# Side-chain edits at the interface between a nanobody and a DUF3298 protein

The target is a DUF3298 domain-containing protein from Bacteroidales, and the sequence used may cover only one of its domains. The modelled site combines hydrophobic and acidic helical surfaces with neighboring loops. All effects on binding described here, like the structures themselves, come from a structure prediction model and not from experiment.

Target sequence: MKVPEQIKSAAKSLIDLYGDAFDYLGKYKGKDAFLFRFPEDANTGFPYIYLFKSDKVTEITGFEALDILDLLVENLDKVRAE

Starting nanobody (VHH): QVQLVESGGGLVQAGGSLRLSCAASGRTSRVRIYGWFRQAPGKERDIVAAIMVRNGKTYYADSVKGRFTISRDNAKNTVYLQMNSLKPEDTAVYYCNAKWPDDDVDESASSWGQGTQVTVSS

Modelled complex:
């Protein structure tokens, strides 16, 4: 899945620090969910998830992002393996 | 249903330490994530730290990394927040939150404790 430009704009500060990589997680409540990919040795900061639909981006982090990740995590083996 | 009771708050001087406890009761076996949040006067409630039950992985806000540690005691159904090197800006009401699957497929349920006050004086 190509990452929408709106997500890259919303994640600009993360991209500048850590690189331009995302994992597609699938659909969450009808929106496309993208996980920002931190380097493997990155710190224990919260995940950043970007929901995209109809040119609108929502950045989710913190506790809600963990909930979404835990809900969608069994699909991570299909997206990217270490 | 999960009930949460926070304890361990108090008044402490800057540089000091406190350990908060969150005792969980009820249907705790289904809890997926525990978190600590805080709310200072006039501000929104912010995530401080979280622990995922499935893999034990911990997560921290940048403002508390290296100073705070979340941990969990499975036998006591209790989540802790060890707070070291406290600063006046850590002053807030601290809340525990737990998330578990709801009977509805699309939503997780959550529960909040009543909060415990932490006041850090200079």
């Amino acid at each position: 899945m190509k990452v929408p430009e709106q997500i890259k704009s919303a994640a600009k500060s993360l991209i500048d620090l850590y690189g331009d990589a995302f994992d597609y997680l699938g659909k969450y409540k009808g929106k496309d969910a993208f996980l920002f990919r931190f380097p493997e040795d990155a710190n224990t900061g919260f995940p950043y998830i970007y929901l995209f639909k109809s040119d609108k981006v929502t950045e989710i982090t913190g506790f809600e992002a963990l909930d979404i990740l835990d809900l969608l995590v069994e699909n991570l083996d299909k997206v990217r393996a270490e | 249903q999960v009930q949460l009771v926070e304890s361990g708050g108090g008044l402490v001087q800057a540089g000091g330490s406190l350990r908060l406890s969150c005792a969980a009761s009820g249907r705790t076996s289904r809890v997926r994530i525990y978190g600590w949040f805080r709310q200072a006067p006039g501000k929104e409630r912010d995530i401080v730290a979280a622990i995922m039950v499935r893999n034990g992985k911990t997560y921290y806000a940048d403002s508390v990394k290296g100073r705070f540690t979340i941990s969990r005691d499975n036998a006591k159904n209790t989540v802790y927040l060890q707070m070291n090197s406290l600063k006046p800006e850590d002053t807030a009401v601290y809340y525990c939150n737990a998330k578990w699957p709801d009977d509805d497929v699309d939503e997780s349920a959550s529960s909040w404790g009543q909060g415990t006050q932490v006041t850090v004086s200079s």

Each chain is numbered sequentially, without an antibody numbering scheme. Target Phe46, Pro47, Phe63 and Leu66 form a hydrophobic patch, covered by binder Ile33, Phe37, Ile47, Ala50 and Tyr59. Beside it, target Asp67 and Asp70 pair with binder arginines. Each candidate applies one or more edits to the baseline, the best nanobody so far.

## CDR1 and CDR2 at the hydrophobic patch and its acidic edge

Candidate 1 carries p.Ile33Asp in CDR1, where the isoleucine rests against target Phe63, Leu66 and Asp67. The modelled interface deteriorates sharply, and no reliable binding arrangement emerges. Aspartate probably fits poorly because it removes hydrophobic cover and brings a negative charge next to target Asp67.

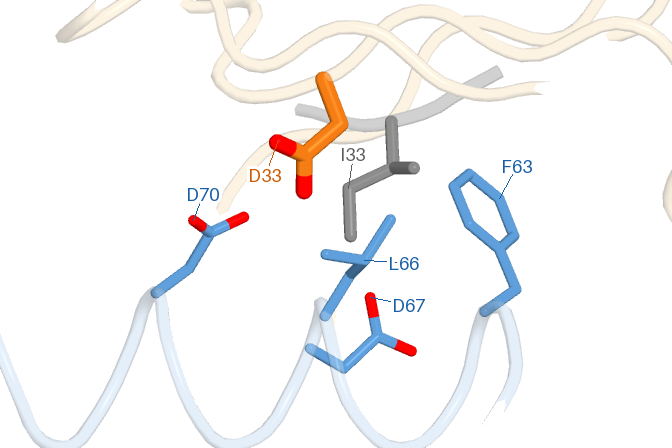
The p.Ile33Asp edit, with the old side chain in gray, the new one in orange, and target Phe63, Leu66, Asp67 and Asp70 in blue. These views use one predicted model apiece and draw its polar contacts as dashes; the text counts only contacts that most of the models share.

In candidate 2, p.Arg32Leu replaces a CDR1 arginine that forms salt bridges with target Asp67 and Asp70 and a hydrogen bond to the Asp67 backbone. Computed binding goes down steeply, and the nanobody cannot be placed with confidence. Leucine offers neither charge nor a side-chain hydrogen bond donor, which likely leaves these acids poorly matched.

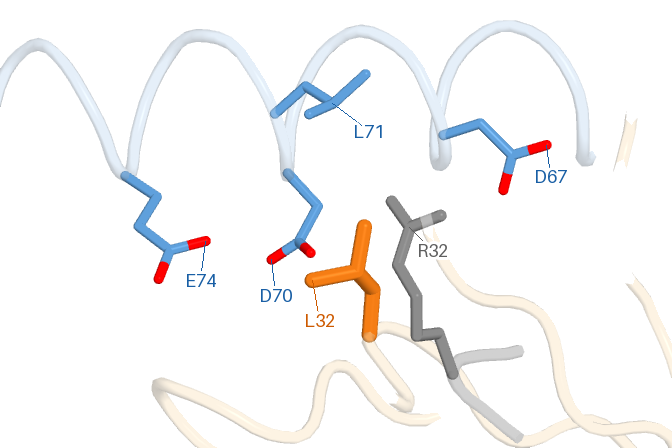
The p.Arg32Leu edit beside target Asp67, Asp70, Leu71 and Glu74.

Candidate 3 introduces p.Arg54Tyr in CDR2, whose arginine pairs with target Asp70 and lies against Val73. It is expected to be a weaker binder than the baseline. The tyrosine hydrogen bonds to target Asp77, while binder Arg32 loses its bond to the target backbone. The new neutral contact apparently does not compensate for the missing salt bridge.

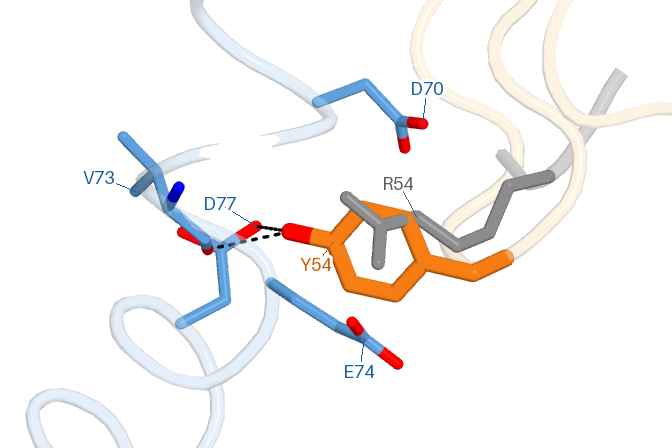
The p.Arg54Tyr edit with target Asp70, Val73, Glu74 and Asp77.

Candidate 4 combines p.Arg32Gly, at the partner of target Asp67 and Asp70, with p.Tyr34Arg, at a tyrosine that only grazes target Phe63. The pair is inferior by the score. Binder Gly32 hardly reaches target Asp70, and binder Arg34 finds no lasting partner. Losing the arginine's salt bridges is the likely cost, although binder Lys99 gains one with target Asp67.

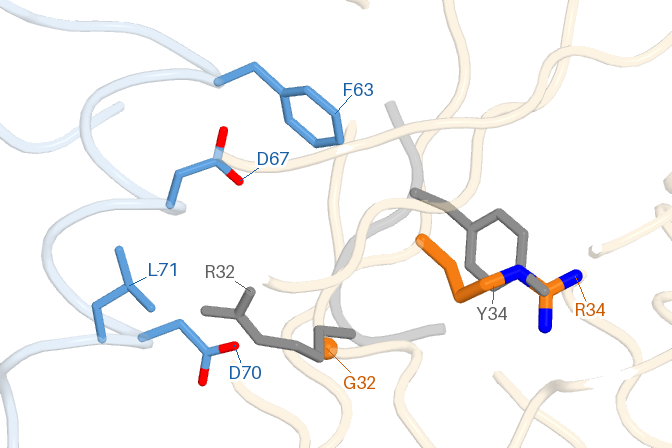
The p.Arg32Gly and p.Tyr34Arg edits with target Phe63, Asp67, Asp70 and Leu71.

## The three CDRs along the target helix

Candidate 5 joins p.Arg54Trp, at the contact with target Asp70 and Val73, to p.Asn97Phe, at a CDR3 asparagine lying against target Phe63. The combination is computed to be highly unfavorable and yields no dependable complex. Lost charge pairing, crowding by the new rings, or both could be responsible.

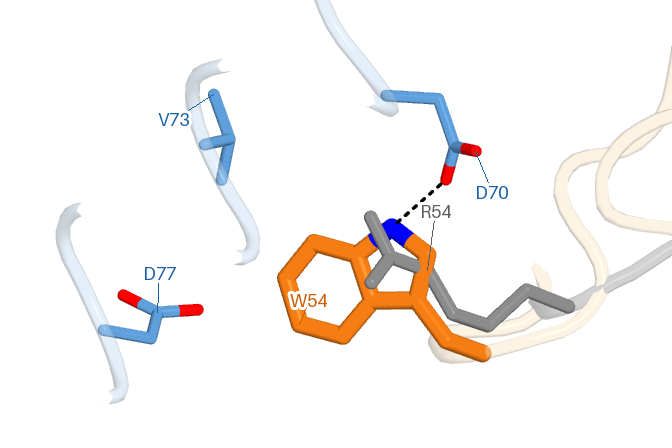
The p.Arg54Trp edit near target Asp70, Val73 and Asp77.

In candidate 6, p.Arg32Trp replaces the arginine bridging target Asp67 and Asp70, and p.Tyr34Asp replaces the tyrosine skimming target Phe63. Computed binding goes far down, leaving the nanobody's position uncertain. Together the edits make CDR1 more negative, which plausibly suits this acidic surface poorly.

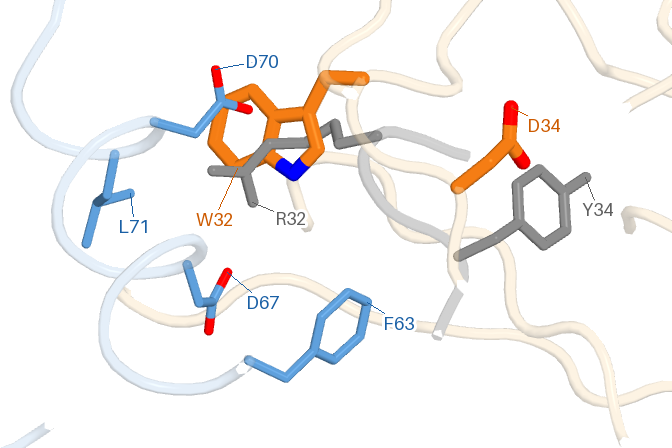
The p.Arg32Trp and p.Tyr34Asp edits with target Phe63, Asp67, Asp70 and Leu71.

Candidate 7 carries p.Ile33Tyr and p.Tyr59Phe. The isoleucine contacts target Phe63, Leu66 and Asp67, and the CDR2 tyrosine covers target Phe46, Pro47 and Leu66. The modelled interface deteriorates greatly, with no trustworthy geometry to inspect. Added bulk at binder position 33 or the missing hydroxyl at 59 may contribute.

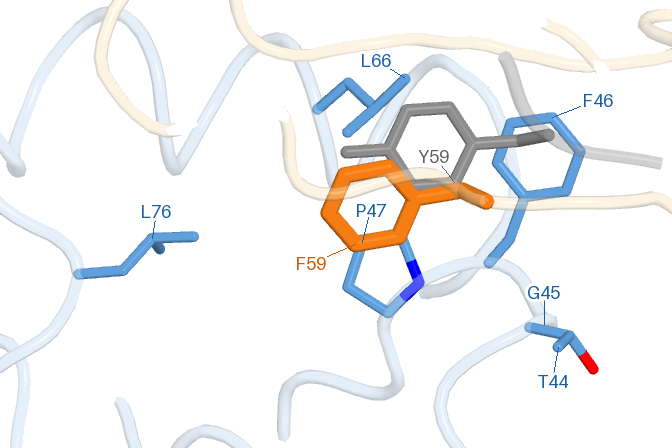
The p.Tyr59Phe edit among target Thr44, Gly45, Phe46, Pro47, Leu66 and Leu76.

Candidate 8 repeats p.Ile33Tyr on the hydrophobic patch, now with p.Ser108His at a CDR3 serine that hydrogen bonds to target Asp67. It is inferior by the score. Binder Tyr33 keeps the isoleucine's contacts and hydrogen bonds to target Asp67, while binder His108 meets target Asp67 and Leu71 and bonds to Asp70. However, binder Arg32 loses its salt bridge and backbone bond to target Asp67, and binder Met52 leaves target Asp70. The larger side chains seem to displace contacts worth more than those they add.

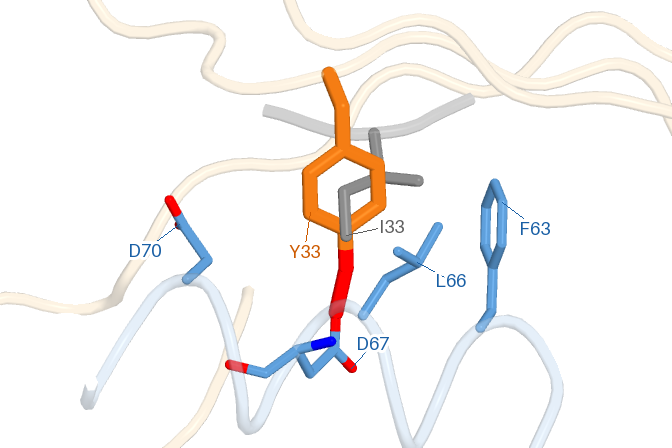
The p.Ile33Tyr edit with target Phe63, Leu66, Asp67 and Asp70.

## CDR3 and its neighbors around target Phe63 and Leu71

Candidate 9 makes the single edit p.Trp100Tyr, at a CDR3 residue without persistent target contact. The modelled interface improves, and this candidate becomes the baseline. The tyrosine makes no lasting contact either, so direct contacts do not explain the gain.

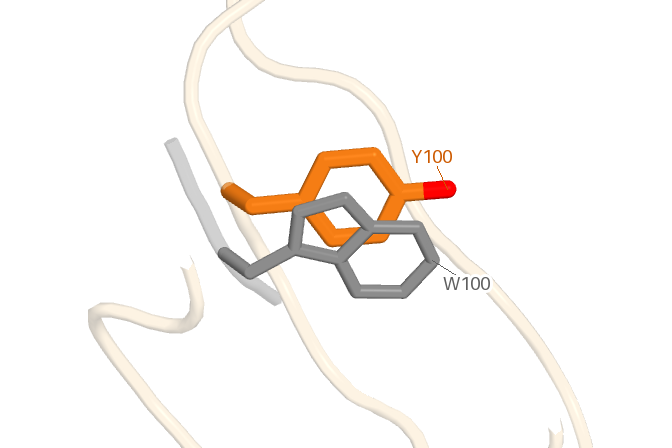
The p.Trp100Tyr edit, with no target residue close enough to be drawn.

Candidate 10 pairs p.Ile33Leu, against target Phe63, Leu66 and Asp67, with p.Pro101Trp, at a proline with no regular target partner. Computed binding goes up, and both edits are carried forward. Binder Leu33 preserves the packing, and binder Trp101 reaches target Leu71. Binder Lys99 gains a salt bridge to target Asp67, while binder Arg54 loses a hydrogen bond to the backbone of target Val73. The added hydrophobic contact is a plausible cause, though neither edit is tested alone.

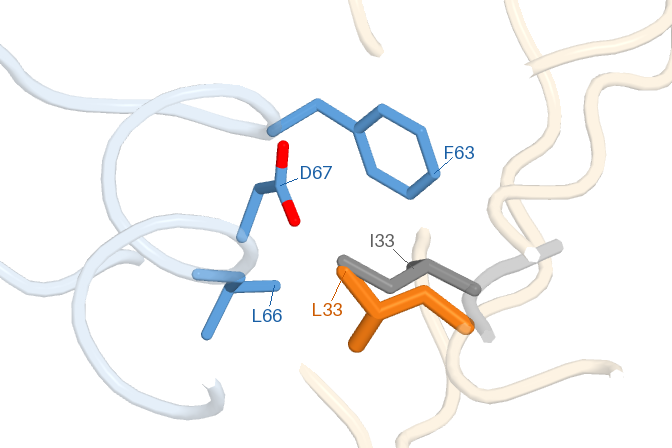
The p.Ile33Leu edit against target Phe63, Leu66 and Asp67.

In candidate 11, p.Asn97Val changes a residue touching target Phe63, and p.Ser110Asn changes one with no stable contact. The result is expected to be a stronger binder and becomes the baseline. Binder Val97 stays against target Phe63, and binder Asn110 brushes target Phe63 and Glu64. A compact nonpolar side chain may suit the aromatic ring better than an amide, but either edit could supply the gain.

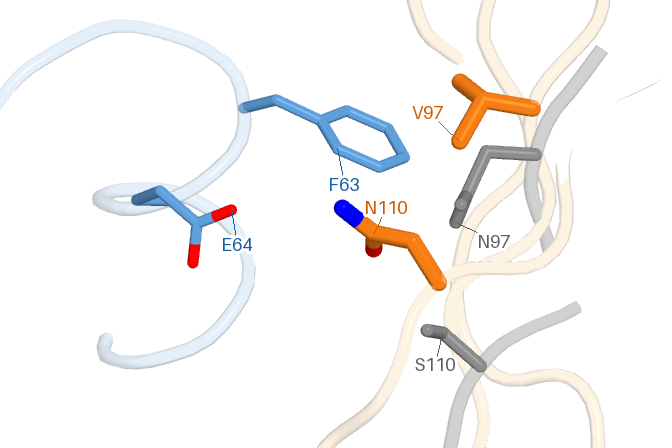
The p.Asn97Val and p.Ser110Asn edits with target Phe63 and Glu64.

Candidate 12 applies p.Arg54Phe at the contact with target Asp70 and Val73, and p.Val97Tyr at the contact with target Phe63. It is far inferior by the score, and its binding mode is unresolved. As in candidate 5, a lost positive charge coincides with a ring where space may be limited, so the two cannot be separated.

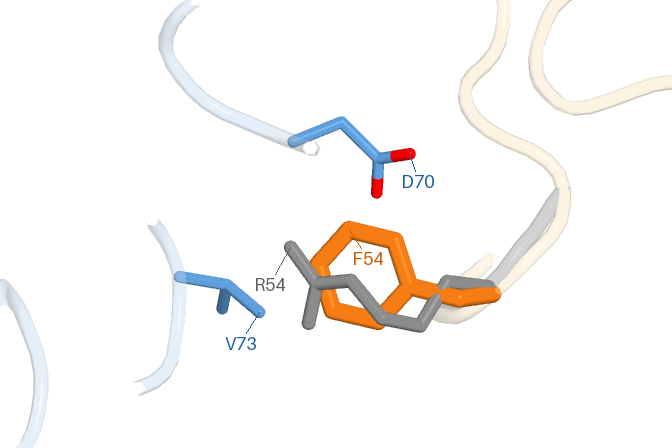
The p.Arg54Phe edit, with the variant laid onto the earlier design's pose, beside target Asp70 and Val73.

Candidate 13 combines p.Val97Tyr, again facing target Phe63, with p.Lys99Asn. In the baseline, this lysine lies along target Phe63 and Asp67 and forms a salt bridge with target Glu64. Computed binding goes down sharply, and no convincing complex forms. Crowding by the tyrosine and loss of the salt bridge are both possible causes.

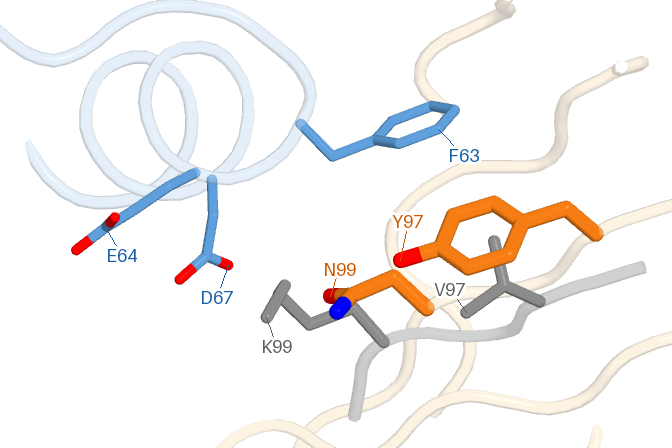
The p.Lys99Asn and p.Val97Tyr edits with target Phe63, Glu64 and Asp67.

Candidate 14 alters the same contacts with target Phe63, Glu64 and Asp67 through p.Val97Ile and p.Lys99Asn. Computed binding is essentially unchanged, and the baseline is retained. Both new side chains touch target Phe63, and the asparagine hydrogen bonds to target Asp67, although binder Met52 loses contact with target Asp70. Only binder position 97 differs from candidate 13, which implicates the tyrosine in that decline, probably through its size.

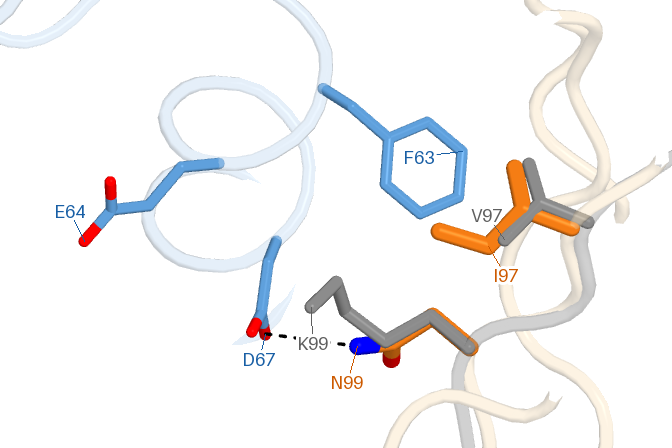
The p.Lys99Asn and p.Val97Ile edits with target Phe63, Glu64 and Asp67.

## The surroundings of target Phe63 and Glu64

Candidate 15 carries p.Asn110Gly, at an asparagine in marginal contact with target Phe63 and Glu64. The edit is computed to be strongly unfavorable. Glycine keeps no regular contact, and binder Lys99 loses both target Phe63 and its salt bridge to target Glu64. Elsewhere, binder Ile47 gains contact with target Gly62, and binder Lys65 with target Thr44. Glycine may loosen CDR3 and let the nanobody shift.

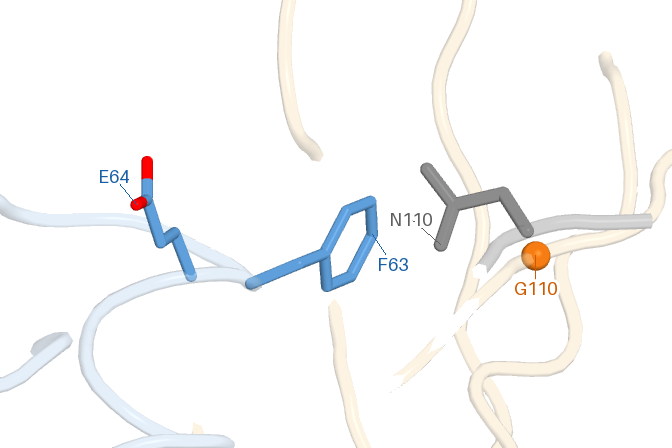
The p.Asn110Gly edit near target Phe63 and Glu64.

In candidate 16, p.Leu33Met replaces the leucine on target Phe63, Leu66 and Asp67, and p.Asn110Lys replaces the asparagine skirting target Phe63 and Glu64. It is expected to be a much weaker binder. Yet methionine keeps the same partners, and lysine rests on target Phe63 and forms a salt bridge with Glu64. The contacts do not account for this result.

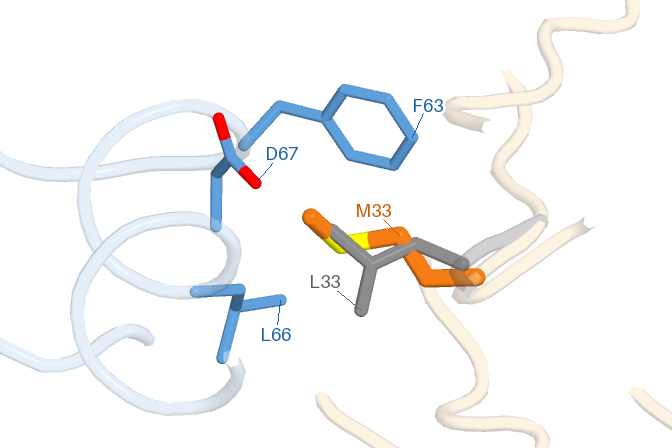
The p.Leu33Met edit with target Phe63, Leu66 and Asp67.

Candidate 17 makes the reversion p.Val97Asn beside target Phe63, together with p.Lys99Met at the lysine contacting target Phe63, Glu64 and Asp67. The modelled interface deteriorates. Both positions retain their packing, but the salt bridge to target Glu64 disappears. Candidate 14 tolerates that loss, so the polar side chain at binder position 97, or methionine's inability to donate a hydrogen bond, may matter more.

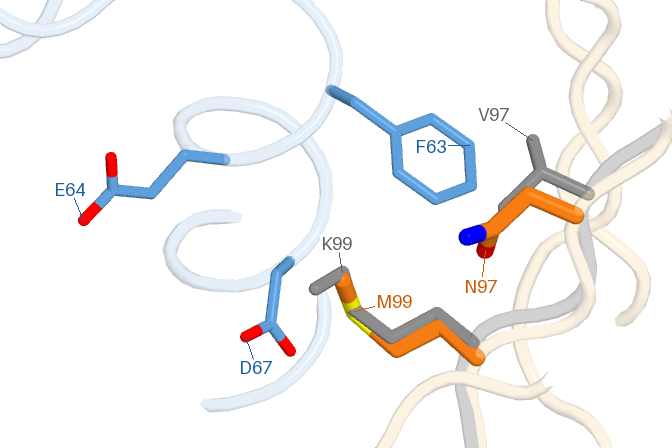
The p.Lys99Met and p.Val97Asn edits with target Phe63, Glu64 and Asp67.

Candidate 18 introduces p.Tyr34Pro, where the tyrosine makes only glancing contact with target Phe63. It is about equal by the score and is not carried forward. Proline touches the same ring just as lightly, and binder Arg54 gains a hydrogen bond to the backbone of target Asp70. The tyrosine side chain appears to add little to the interface.

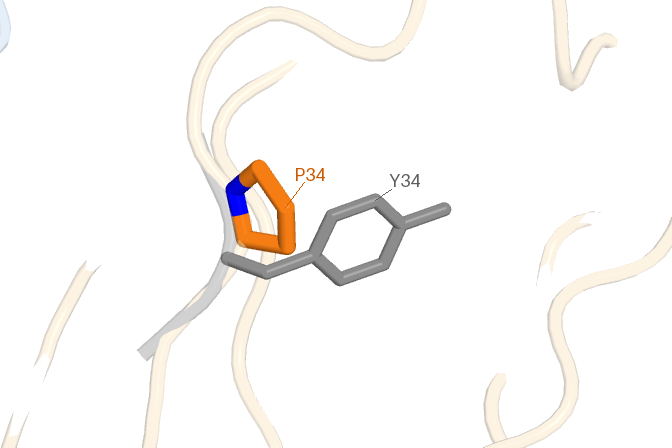
The p.Tyr34Pro edit, with no target residue near enough to be drawn.

## The whole interface

The best design overall is candidate 11, which carries p.Ile33Leu, p.Asn97Val, p.Trp100Tyr, p.Pro101Trp and p.Ser110Asn. Its interface is confidently predicted, and it is expected to be a much stronger binder than the starting nanobody.

Final nanobody: QVQLVESGGGLVQAGGSLRLSCAASGRTSRVRLYGWFRQAPGKERDIVAAIMVRNGKTYYADSVKGRFTISRDNAKNTVYLQMNSLKPEDTAVYYCVAKYWDDDVDESANSWGQGTQVTVSS

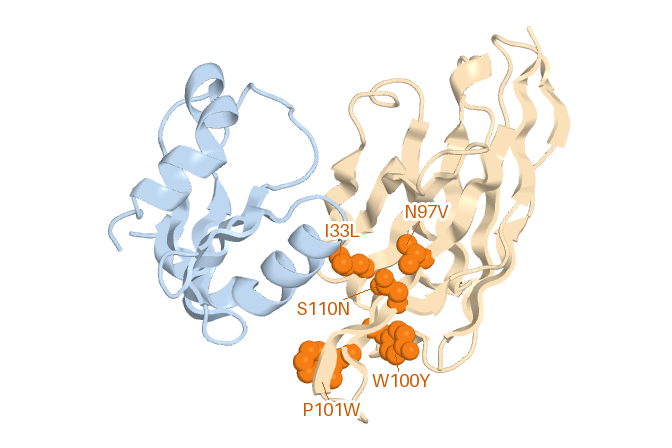
The final complex, with the target in pale blue, the binder in pale orange, and side chains that differ from the start as orange spheres.

The predictions favor a closely fitted hydrophobic center bordered by positive charge. On the binder, Leu33 and a compact aliphatic residue at 97, valine or possibly isoleucine, join Phe37, Ile47, Ala50 and Tyr59 in covering the patch around target Phe46, Phe63 and Leu66. Binder Arg32 and Arg54 pair with the target's acidic edge at Asp67 and Asp70, supported by hydrogen bond donors at binder positions 99 and 108. The favored CDR3 also places Trp101 against target Leu71 and retains binder Tyr100 and Asn110, which matter despite making little or no direct contact.

The predictions disfavor replacing either arginine, or placing aspartate at binder position 33, tyrosine at 97 or glycine at 110. Tyrosine or methionine at 33 and phenylalanine at 97 are also suspect, although each appears only alongside another edit. An added hydrogen bond or salt bridge does not by itself ensure better computed binding, particularly when established contacts are lost in exchange.